Fitting a nanobody to a phage tail fiber assembly protein

How do you cover a surface where oily side chains lie among acids and exposed backbone? Burying the oily parts is favorable, but each polar group that loses its water needs a new partner. This is the problem posed by a site on the probable tail fiber assembly protein of Acyrthosiphon pisum secondary endosymbiont phage 1.

The target, possibly one domain of the protein: MDCNRMVIMNSVNEETYYFGQRKLAWFAGSMKKDYIEAGSWDDKAKAVPYSVYREFALNPAPIGKTLGISEKGDPIWVDIPPKTKHQLITEAEDKKSGLMQGAREVISPLQDAIDLEMATQEETQKLTAWKRYRVLLNRLDTSNAPDIDWPKKPE

The starting binder, a nanobody of 116 residues: QLQLVESGGGLVQAGGSMRLSCAASGTIFGYLIGWHRQAPGKQRELVAKIFRERTFFDDSVKGRFTISRDNTKNTVYLQMNSLKVEDTAVYYCAAQPFGRGLYAYWGQGTQVTVSS

In silico complex, binder last:
């Protein structure tokens, strides 16, 4: 049966591509049903020539640029905007959370050694230093990001 | 986050064959996987892509290249036959979550050189 040998040879060159202005996303028109089923289709999507899709969707942005939208709704390269205050705070909160988790992972086994009266002098000193570090981390106010005085991690 | 690693590139004579592999760090289900290439001094261009059972090819490679996947290995293959000098390029594998144009996962690329 030759049906199993038939390859569906769709052309990437003849396909209609779309730029999703609402979502800043790219769509291949042949998959529109799949995008709708997945809930990701942009109903304001605008058809673009393949050369535009190739430049903006398939190639990396030039250094210092990111994808933007012109006044006419076309893709353009724009300067990467400065981070907002909210973004800076969020990044600082994420960093603080990660450092707190790291401190917990160092402190937990050292605390176990103390609790079991098995700690060495070195382990006791290390525990004290890391607990001090965690106290300073916990007290940090991230609302003044990026101007944050991060405590120095113990060695 | 999905990591992609290409392999299988190298030097081949015109008329020869070569198979590229794109190994993903996790499931490739739900991703549109494509092979792209960039010749010196040119923009990167889509060569072939696969989503589920559907495959798409650039007109310049139709009938010469095939694309397939092995879901148990999370790997996509590009079989290149009847290679021409103009197929010389760095080949990149890319994975795109459906409907997301701002972020695609790209591999590091593998060089394919076709000599006459």
């Amino acid at each position: 049966m030759d049906c199993n040998r038939m390859v569906i040879m769709n052309s990437v060159n003849e396909e209609t591509y779309y730029f999703g202005q609402r979502k800043l996303a790219w769509f291949a028109g042949s998959m529109k049903k799949d995008y709708i089923e997945a809930g990701s289709w942009d109903d304001k999507a605008k058809a673009v020539p393949y050369s535009v899709y190739r430049e903006f969707a398939l190639n990396p942005a030039p250094i210092g640029k990111t994808l933007g939208i012109s006044e006419k709704g076309d893709p353009i390269w724009v300067d990467i905007p400065p981070k907002t205050k909210h973004q800076l705070i969020t990044e600082a909160e994420d960093k603080k959370s990660g450092l707190m988790q790291g401190a917990r992972e160092v402190i937990s086994p050292l605390q176990d050694a103390i609790d079991l009266e098995m700690a060495t002098q070195e382990e006791t000193q290390k525990l004290t230093a890391w607990k001090r570090y965690r106290v300073l981390l916990n007290r940090l106010d991230t609302s003044n990001a990026p101007d944050i005085d991060w405590p120095k991690k113990p060695e | 986050q999905l990591q992609l690693v290409e392999s299988g590139g190298g030097l081949v004579q015109a008329g020869g064959s070569m198979r590229l592999s794109c190994a993903a760090s996790g499931t490739i289900f739900g991703y549109l996987i494509g092979w792209h290439r960039q010749a010196p001094g040119k923009q990167r261009e889509l060569v072939a892509k696969i989503f589920r059972e559907r495959t798409f090819f650039d007109d310049s490679v139709k009938g010469r290249f095939t694309i397939s996947r092995d879901n148990t290995k999370n790997t996509v293959y590009l079989q290149m036959n009847s290679l021409k000098v103009e197929d010389t390029a760095v080949y990149y594998c890319a994975a795109q979550p459906f409907g997301r144009g701002l972020y695609a996962y790209w591999g590091q690329g593998t060089q394919v050189t076709v000599s006459s």

All structures and binding effects here are computed, and none has been measured. Residues are numbered sequentially along each chain, not by an antibody scheme.

Of the binder's three variable loops, CDR2 pairs its backbone with target Asn10 and Val12 and makes salt bridges to target Glu15 and Asp34. CDR1 and CDR3 both touch target Met31, while the framework reaches target Leu58. Each step in this ranked series changes the template, meaning the best design so far, and is compared with it.

1. Is the version with G101W and L102A a better binder than the template? No, it is predicted to be poorer. In CDR3, Trp101 only grazes target Ala25 and Trp26, as glycine did, along with Leu24. Ala102 comes closer to target Leu24 and Leu67 than leucine did, and its backbone hydrogen bonds to target Leu24 and Trp26. These added contacts do not explain the decline. The starting design remains the template.

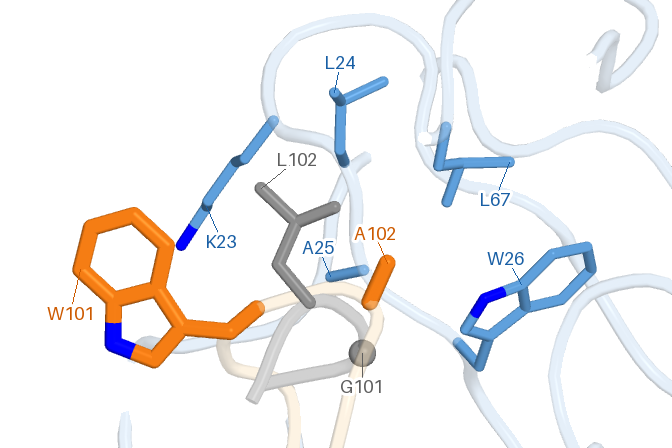
G101W and L102A near target Leu24, Trp26 and Leu67, with old side chains gray, new ones orange and target residues blue. Throughout, dashed lines are the polar contacts of just the one model drawn; only those that persist from model to model count as bonds in the text.

2. Would a variant with K49Y, G101Y and L102F lose grip on the target? Yes, its modelled grip loosens greatly. No reliable bound structure emerges, so the new contacts are unknown. Binder positions 101 and 102 had little contact to lose, but Lys49 in CDR2 had a salt bridge to target Glu15, which neutral tyrosine cannot make. That is a plausible cause, though the three changes cannot be separated.

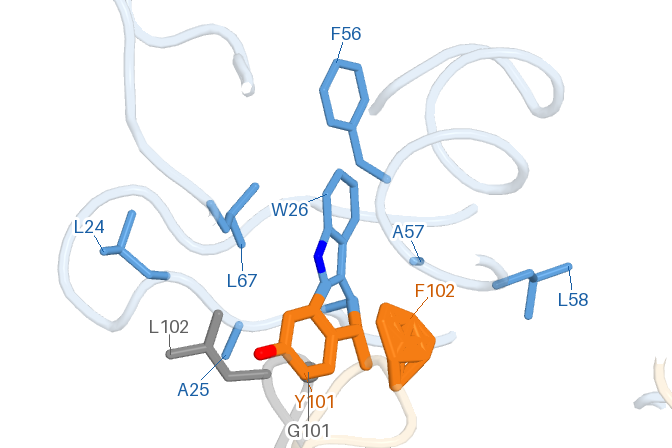
G101Y and L102F with target Leu24, Ala25, Trp26 and Leu67.

3. Is F98Y good or bad for binding? Neither, by prediction. Tyr98 in CDR3 rests against target Met31 and Asp34 just as phenylalanine did, so the added hydroxyl seems to matter little, even though some contacts shift elsewhere. The template keeps Phe98.

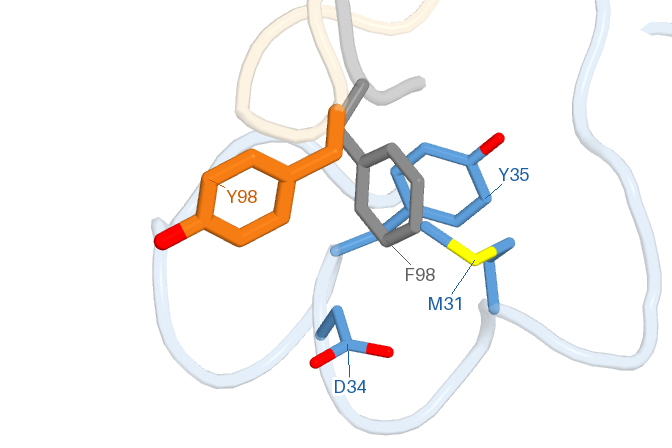
F98Y beside target Met31, Asp34 and Tyr35, with the old binder laid onto the new pose.

4. Does L102E make a better binder than the template? Yes, it is predicted to bind better. Leu102 in CDR3 hardly reached target Leu24 and Leu67, whereas Glu102 lies against target Trp26 and hydrogen bonds to its backbone. Next door, the backbone of binder Gly101 gains a bond to target Tyr53. Trading an underused oily side chain for a hydrogen bond acceptor probably helps seat the loop. L102E enters the template.

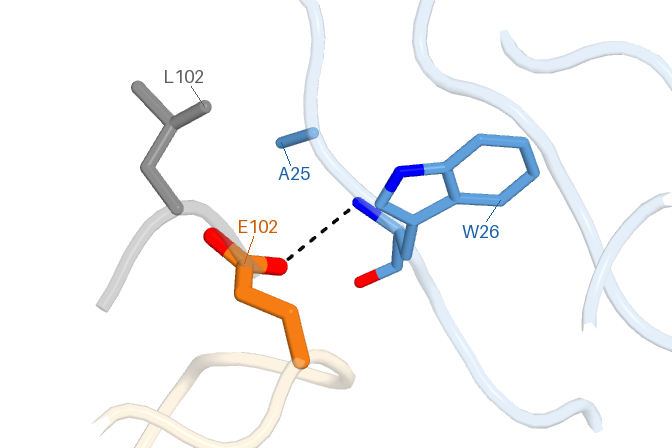
L102E beside target Ala25 and Trp26, with the old binder laid onto the new pose.

5. If K49Q were made, would the binder lose grip? Yes, its computed grip is far looser, and it cannot be placed on the target with confidence. Glutamine is long and polar but lacks lysine's positive charge. Because this change comes alone, it points more directly to a need for the salt bridge with target Glu15.

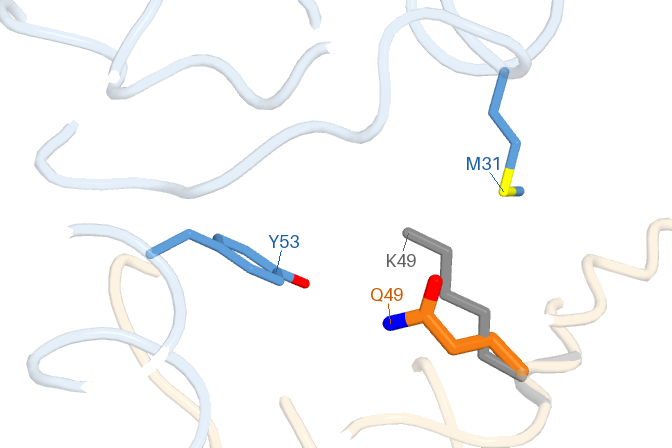
K49Q with target Met31 and Tyr53, the old binder superimposed on the new pose.

6. Is K49N good or bad for binding? Very bad, in the prediction. The short, neutral Asn49 merely brushes target Val12, and the bridge to target Glu15 is gone. Binder Arg52 picks up salt bridges to target Asp34 and Glu37, but charge pairs elsewhere apparently cannot make up the loss. Lys49 stays.

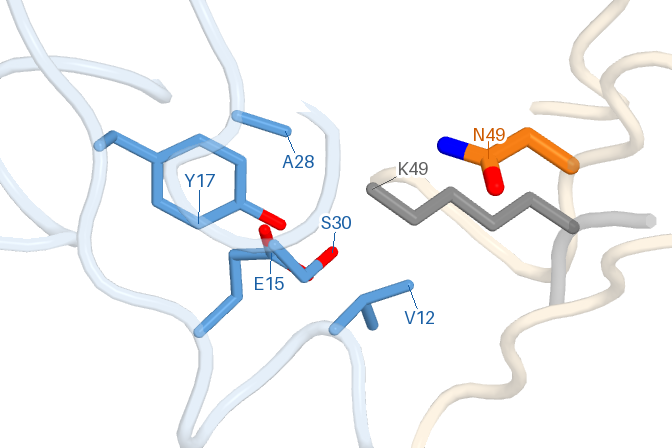
K49N among target Val12, Glu15, Tyr17 and Ser30.

7. Is the version with F51L and T55Q a better binder? No, it is expected to be much poorer. Within CDR2, Leu51 keeps phenylalanine's contact with target Met31, while Gln55 still bonds through its backbone to target Asn10 and now touches Val7. Elsewhere, binder Leu32 leaves target Met31, and binder Asp59 loses contacts with target Asn13. The harm may lie in this wider shift, and neither change can be blamed alone.

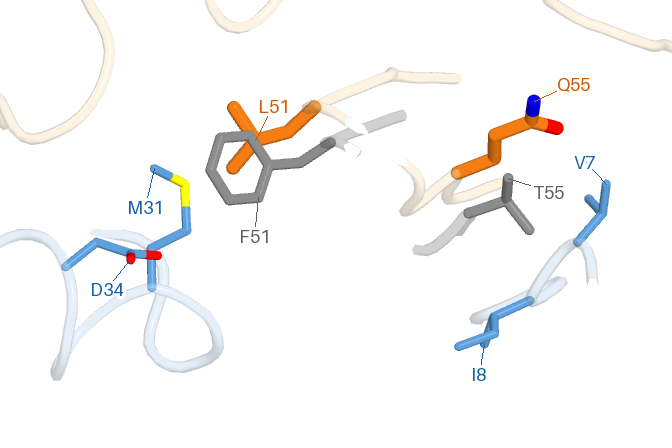
F51L and T55Q with target Val7, Ile8, Met31 and Asp34.

8. Would R54M with D58T cost the binder its grip? Yes, the predicted grip weakens sharply, leaving no dependable pose. In the template's CDR2, Arg54 forms a salt bridge with target Asp34 and bonds to the backbone of target Ser30, while Asp58 bonds to target Asn13. Methionine can do neither of arginine's jobs, and threonine may fall short of aspartate's partner. Either loss could be responsible.

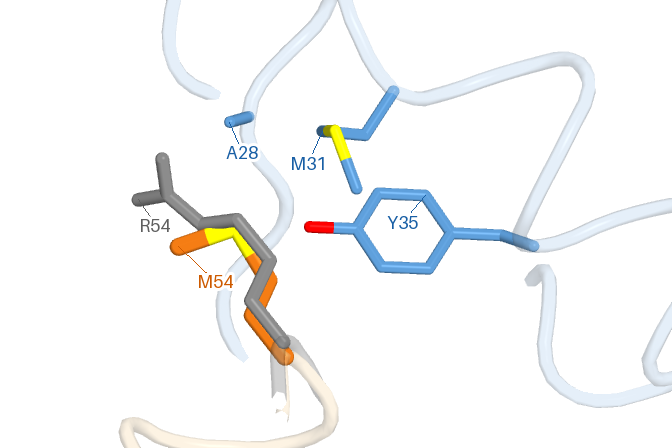
R54M with target Ala28, Met31 and Tyr35, the old binder superimposed on the new pose.

9. Are F57Y and G99L together good or bad for binding? Neither, as modelled. Tyr57 in CDR2 keeps the backbone pairing with target Asn10 and Val12 but loses phenylalanine's contact with target Met9. Leu99 in CDR3 keeps glycine's backbone bond to target Ser40 and adds contact with Met31, Asp34 and Tyr35. Gains and losses may cancel, and the template is unchanged.

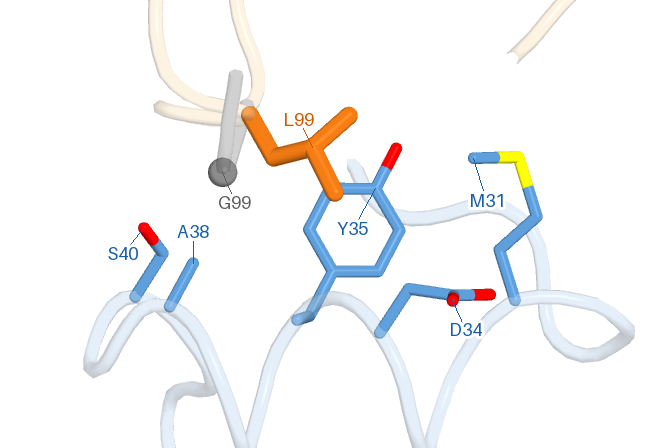
G99L among target Met31, Asp34, Tyr35 and Ser40.

10. Does R100N give a better binder? No, the prediction is far poorer, with no trustworthy bound arrangement. Arg100 in CDR3 only skims target Leu24, Ala25, Trp26 and Tyr35, so its contacts do not explain so large an effect. Its charge or its influence on loop shape might matter, and the template retains it.

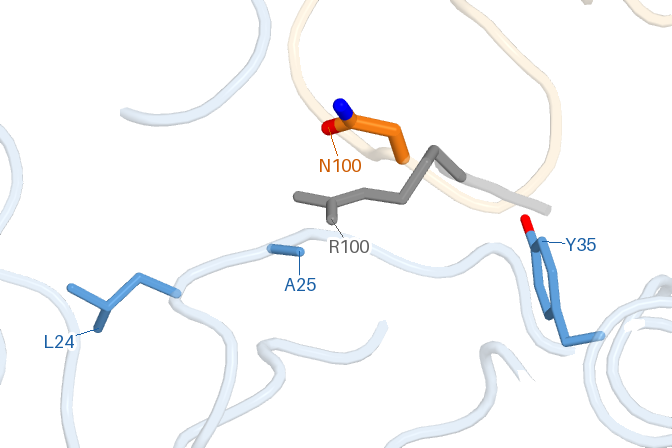
R100N with target Leu24, Ala25 and Tyr35.

11. Would a variant with F57Y, G101P and A104F lose grip? No, its predicted grip tightens greatly. Tyr57 makes the same contacts as phenylalanine. Pro101 keeps glycine's backbone bond with target Trp26, drops the one to Tyr53, and nestles against target Ala25, Phe27, Tyr35 and Ser40. Also in CDR3, Phe104 reaches target Trp26 and Ala57, where alanine had no lasting contact. Added nonpolar burial and a loop stiffened by proline are likely reasons, though no change is isolated. Binder Glu102 loses its bond to target Trp26 along the way. All three changes join the template.

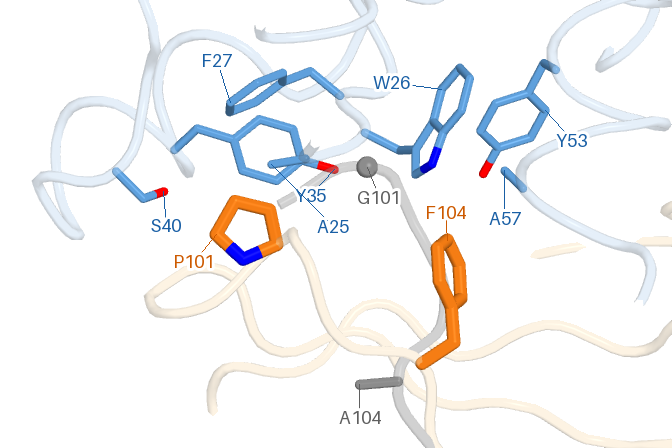
G101P and A104F among target Trp26, Phe27, Tyr35 and Ala57, with the old binder laid onto the new pose.

12. Is the combination of L32F, Y57V and P101N good or bad for binding? Bad, by a wide computed margin. Phe32 in CDR1 still touches target Met31, and Val57 preserves tyrosine's contacts. Asn101 touches target Lys23, Ala25 and Phe27 and bonds to the backbone of Ser40, but it gives up proline's contact with target Tyr35 and the backbone pairing with Trp26. Binder Gln96 also loses its bonds to those two residues. This suggests a displaced CDR3, although the other changes may contribute.

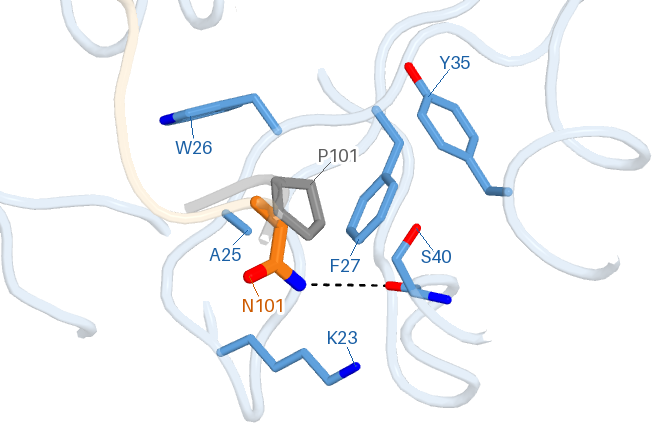
P101N among target Lys23, Trp26, Phe27, Tyr35 and Ser40.

13. Is the version with K49Y and E102Y better than the template? No, it is predicted to bind far more poorly, and its position on the target is uncertain. Binder Glu102 had been lying against target Lys23 and Ala25, and Lys49 had been paired with target Glu15. Steps 5 and 6 suggest that losing the lysine is enough, so we learn little about Tyr102.

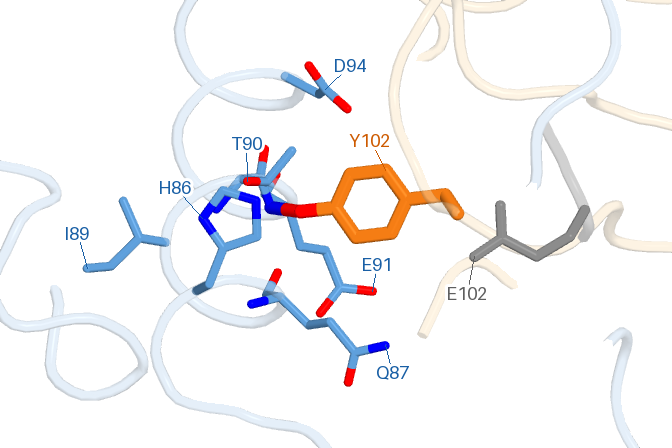
E102Y with target His86, Thr90 and Asp94, the old binder superimposed on the new pose.

14. If F51N and F56Q were made, would the grip loosen? No, it is modelled to tighten slightly. Asn51 stays against target Met31 and hydrogen bonds to Asp34, which phenylalanine only touched. Gln56 exchanges a ring's contacts with target Asn10, Ser30 and Met31 for hydrogen bonds to target Glu15 and Ser30. Amides in CDR2 seem to suit this polar patch, though binder Arg54 loses its salt bridge to target Asp34, perhaps limiting the gain. Both changes are carried forward.

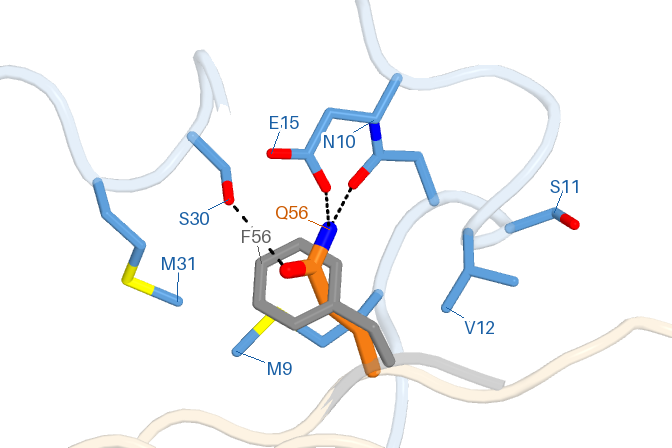
F56Q among target Asn10, Glu15, Ser30 and Met31.

15. Are N51L, R54H and T55W good or bad for binding? Bad, according to the prediction. Leu51 touches target Ser30 and Met31 but cannot hydrogen bond to Asp34. His54 loses arginine's hold on target Ser30 and scarcely reaches Val7. Trp55 finds no steady partner, where threonine grazed target Met9. Binder Gln56 also lets go of target Glu15. A thinner hydrogen bond network around CDR2 probably outweighs a new salt bridge between binder Glu45 and target Arg54.

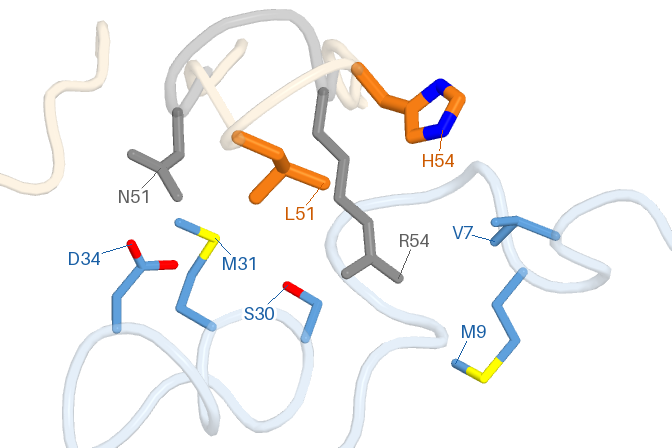
N51L and R54H with target Val7, Ser30, Met31 and Asp34.

16. Does T55M make a better binder than the template? No, the two are predicted to be on par. Binder Thr55 had only a glancing contact with target Met9, and methionine settles on nothing, so this side chain appears to contribute little here. Nearby, binder Arg54 and Gln56 lose bonds to target Ser30 and Glu15 at no evident cost, a caution against leaning on those losses to explain step 15. Thr55 stays.

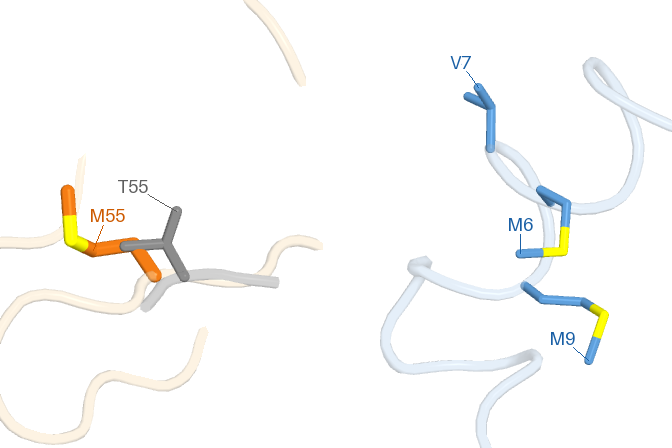
T55M with target Met6, Val7 and Met9.

17. Would a variant with N51F, Q56F and F98I lose grip? No, its expected grip stays about the same. The restored rings at binder positions 51 and 56 replace hydrogen bonds with their earlier packing around target Met31, and binder Arg54 regains its bridge to target Asp34. Ile98 matches phenylalanine's contacts with target Met31, Asp34, Tyr35 and Ser40, suggesting that an aromatic ring is optional there. The template stands.

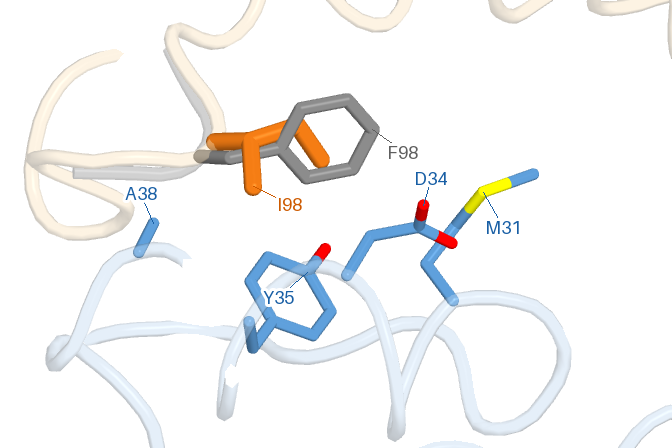
F98I beside target Met31, Asp34, Tyr35 and Ala38.

The best design overall comes from step 14. It carries F51N, F56Q, F57Y, G101P, L102E and A104F, has a confidently modelled interface, and is predicted to bind far better than the start.

Its sequence: QLQLVESGGGLVQAGGSMRLSCAASGTIFGYLIGWHRQAPGKQRELVAKINRERTQYDDSVKGRFTISRDNTKNTVYLQMNSLKVEDTAVYYCAAQPFGRPEYFYWGQGTQVTVSS

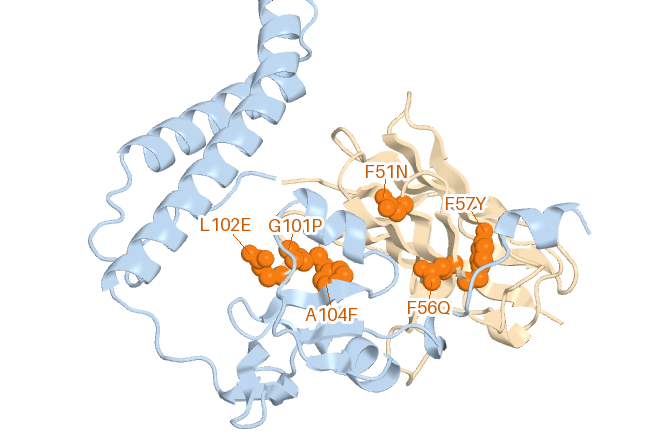
The whole final complex, with the target pale blue, the binder pale orange and side chains that differ from the start as orange spheres.

What, then, does this target want from a binder? Most consistently, the predictions favor lysine at binder position 49, opposite target Glu15. Around it, they favor backbone pairing from position 57, with either phenylalanine or tyrosine, to target Val12. Binder positions 51 and 56 accept rings or amides, with a slight edge for the amide pair. In the final framework, His36 and Trp106 cover target Leu58, though neither is tested.

In CDR3, the predictions favor Pro101 against target Phe27 and Tyr35 together with Phe104 against target Trp26, Tyr53 and Ala57. They prefer glutamate to leucine at binder position 102, and accept phenylalanine, tyrosine or isoleucine at position 98, over target Met31.

They argue against neutral replacements for binder Lys49 and against asparagine in place of Arg100, however lightly that arginine touches. With less certainty, because the changes come in groups, they also discourage leucine at position 51, large aromatics or asparagine at 101, and replacing binder Arg54 or Asp58.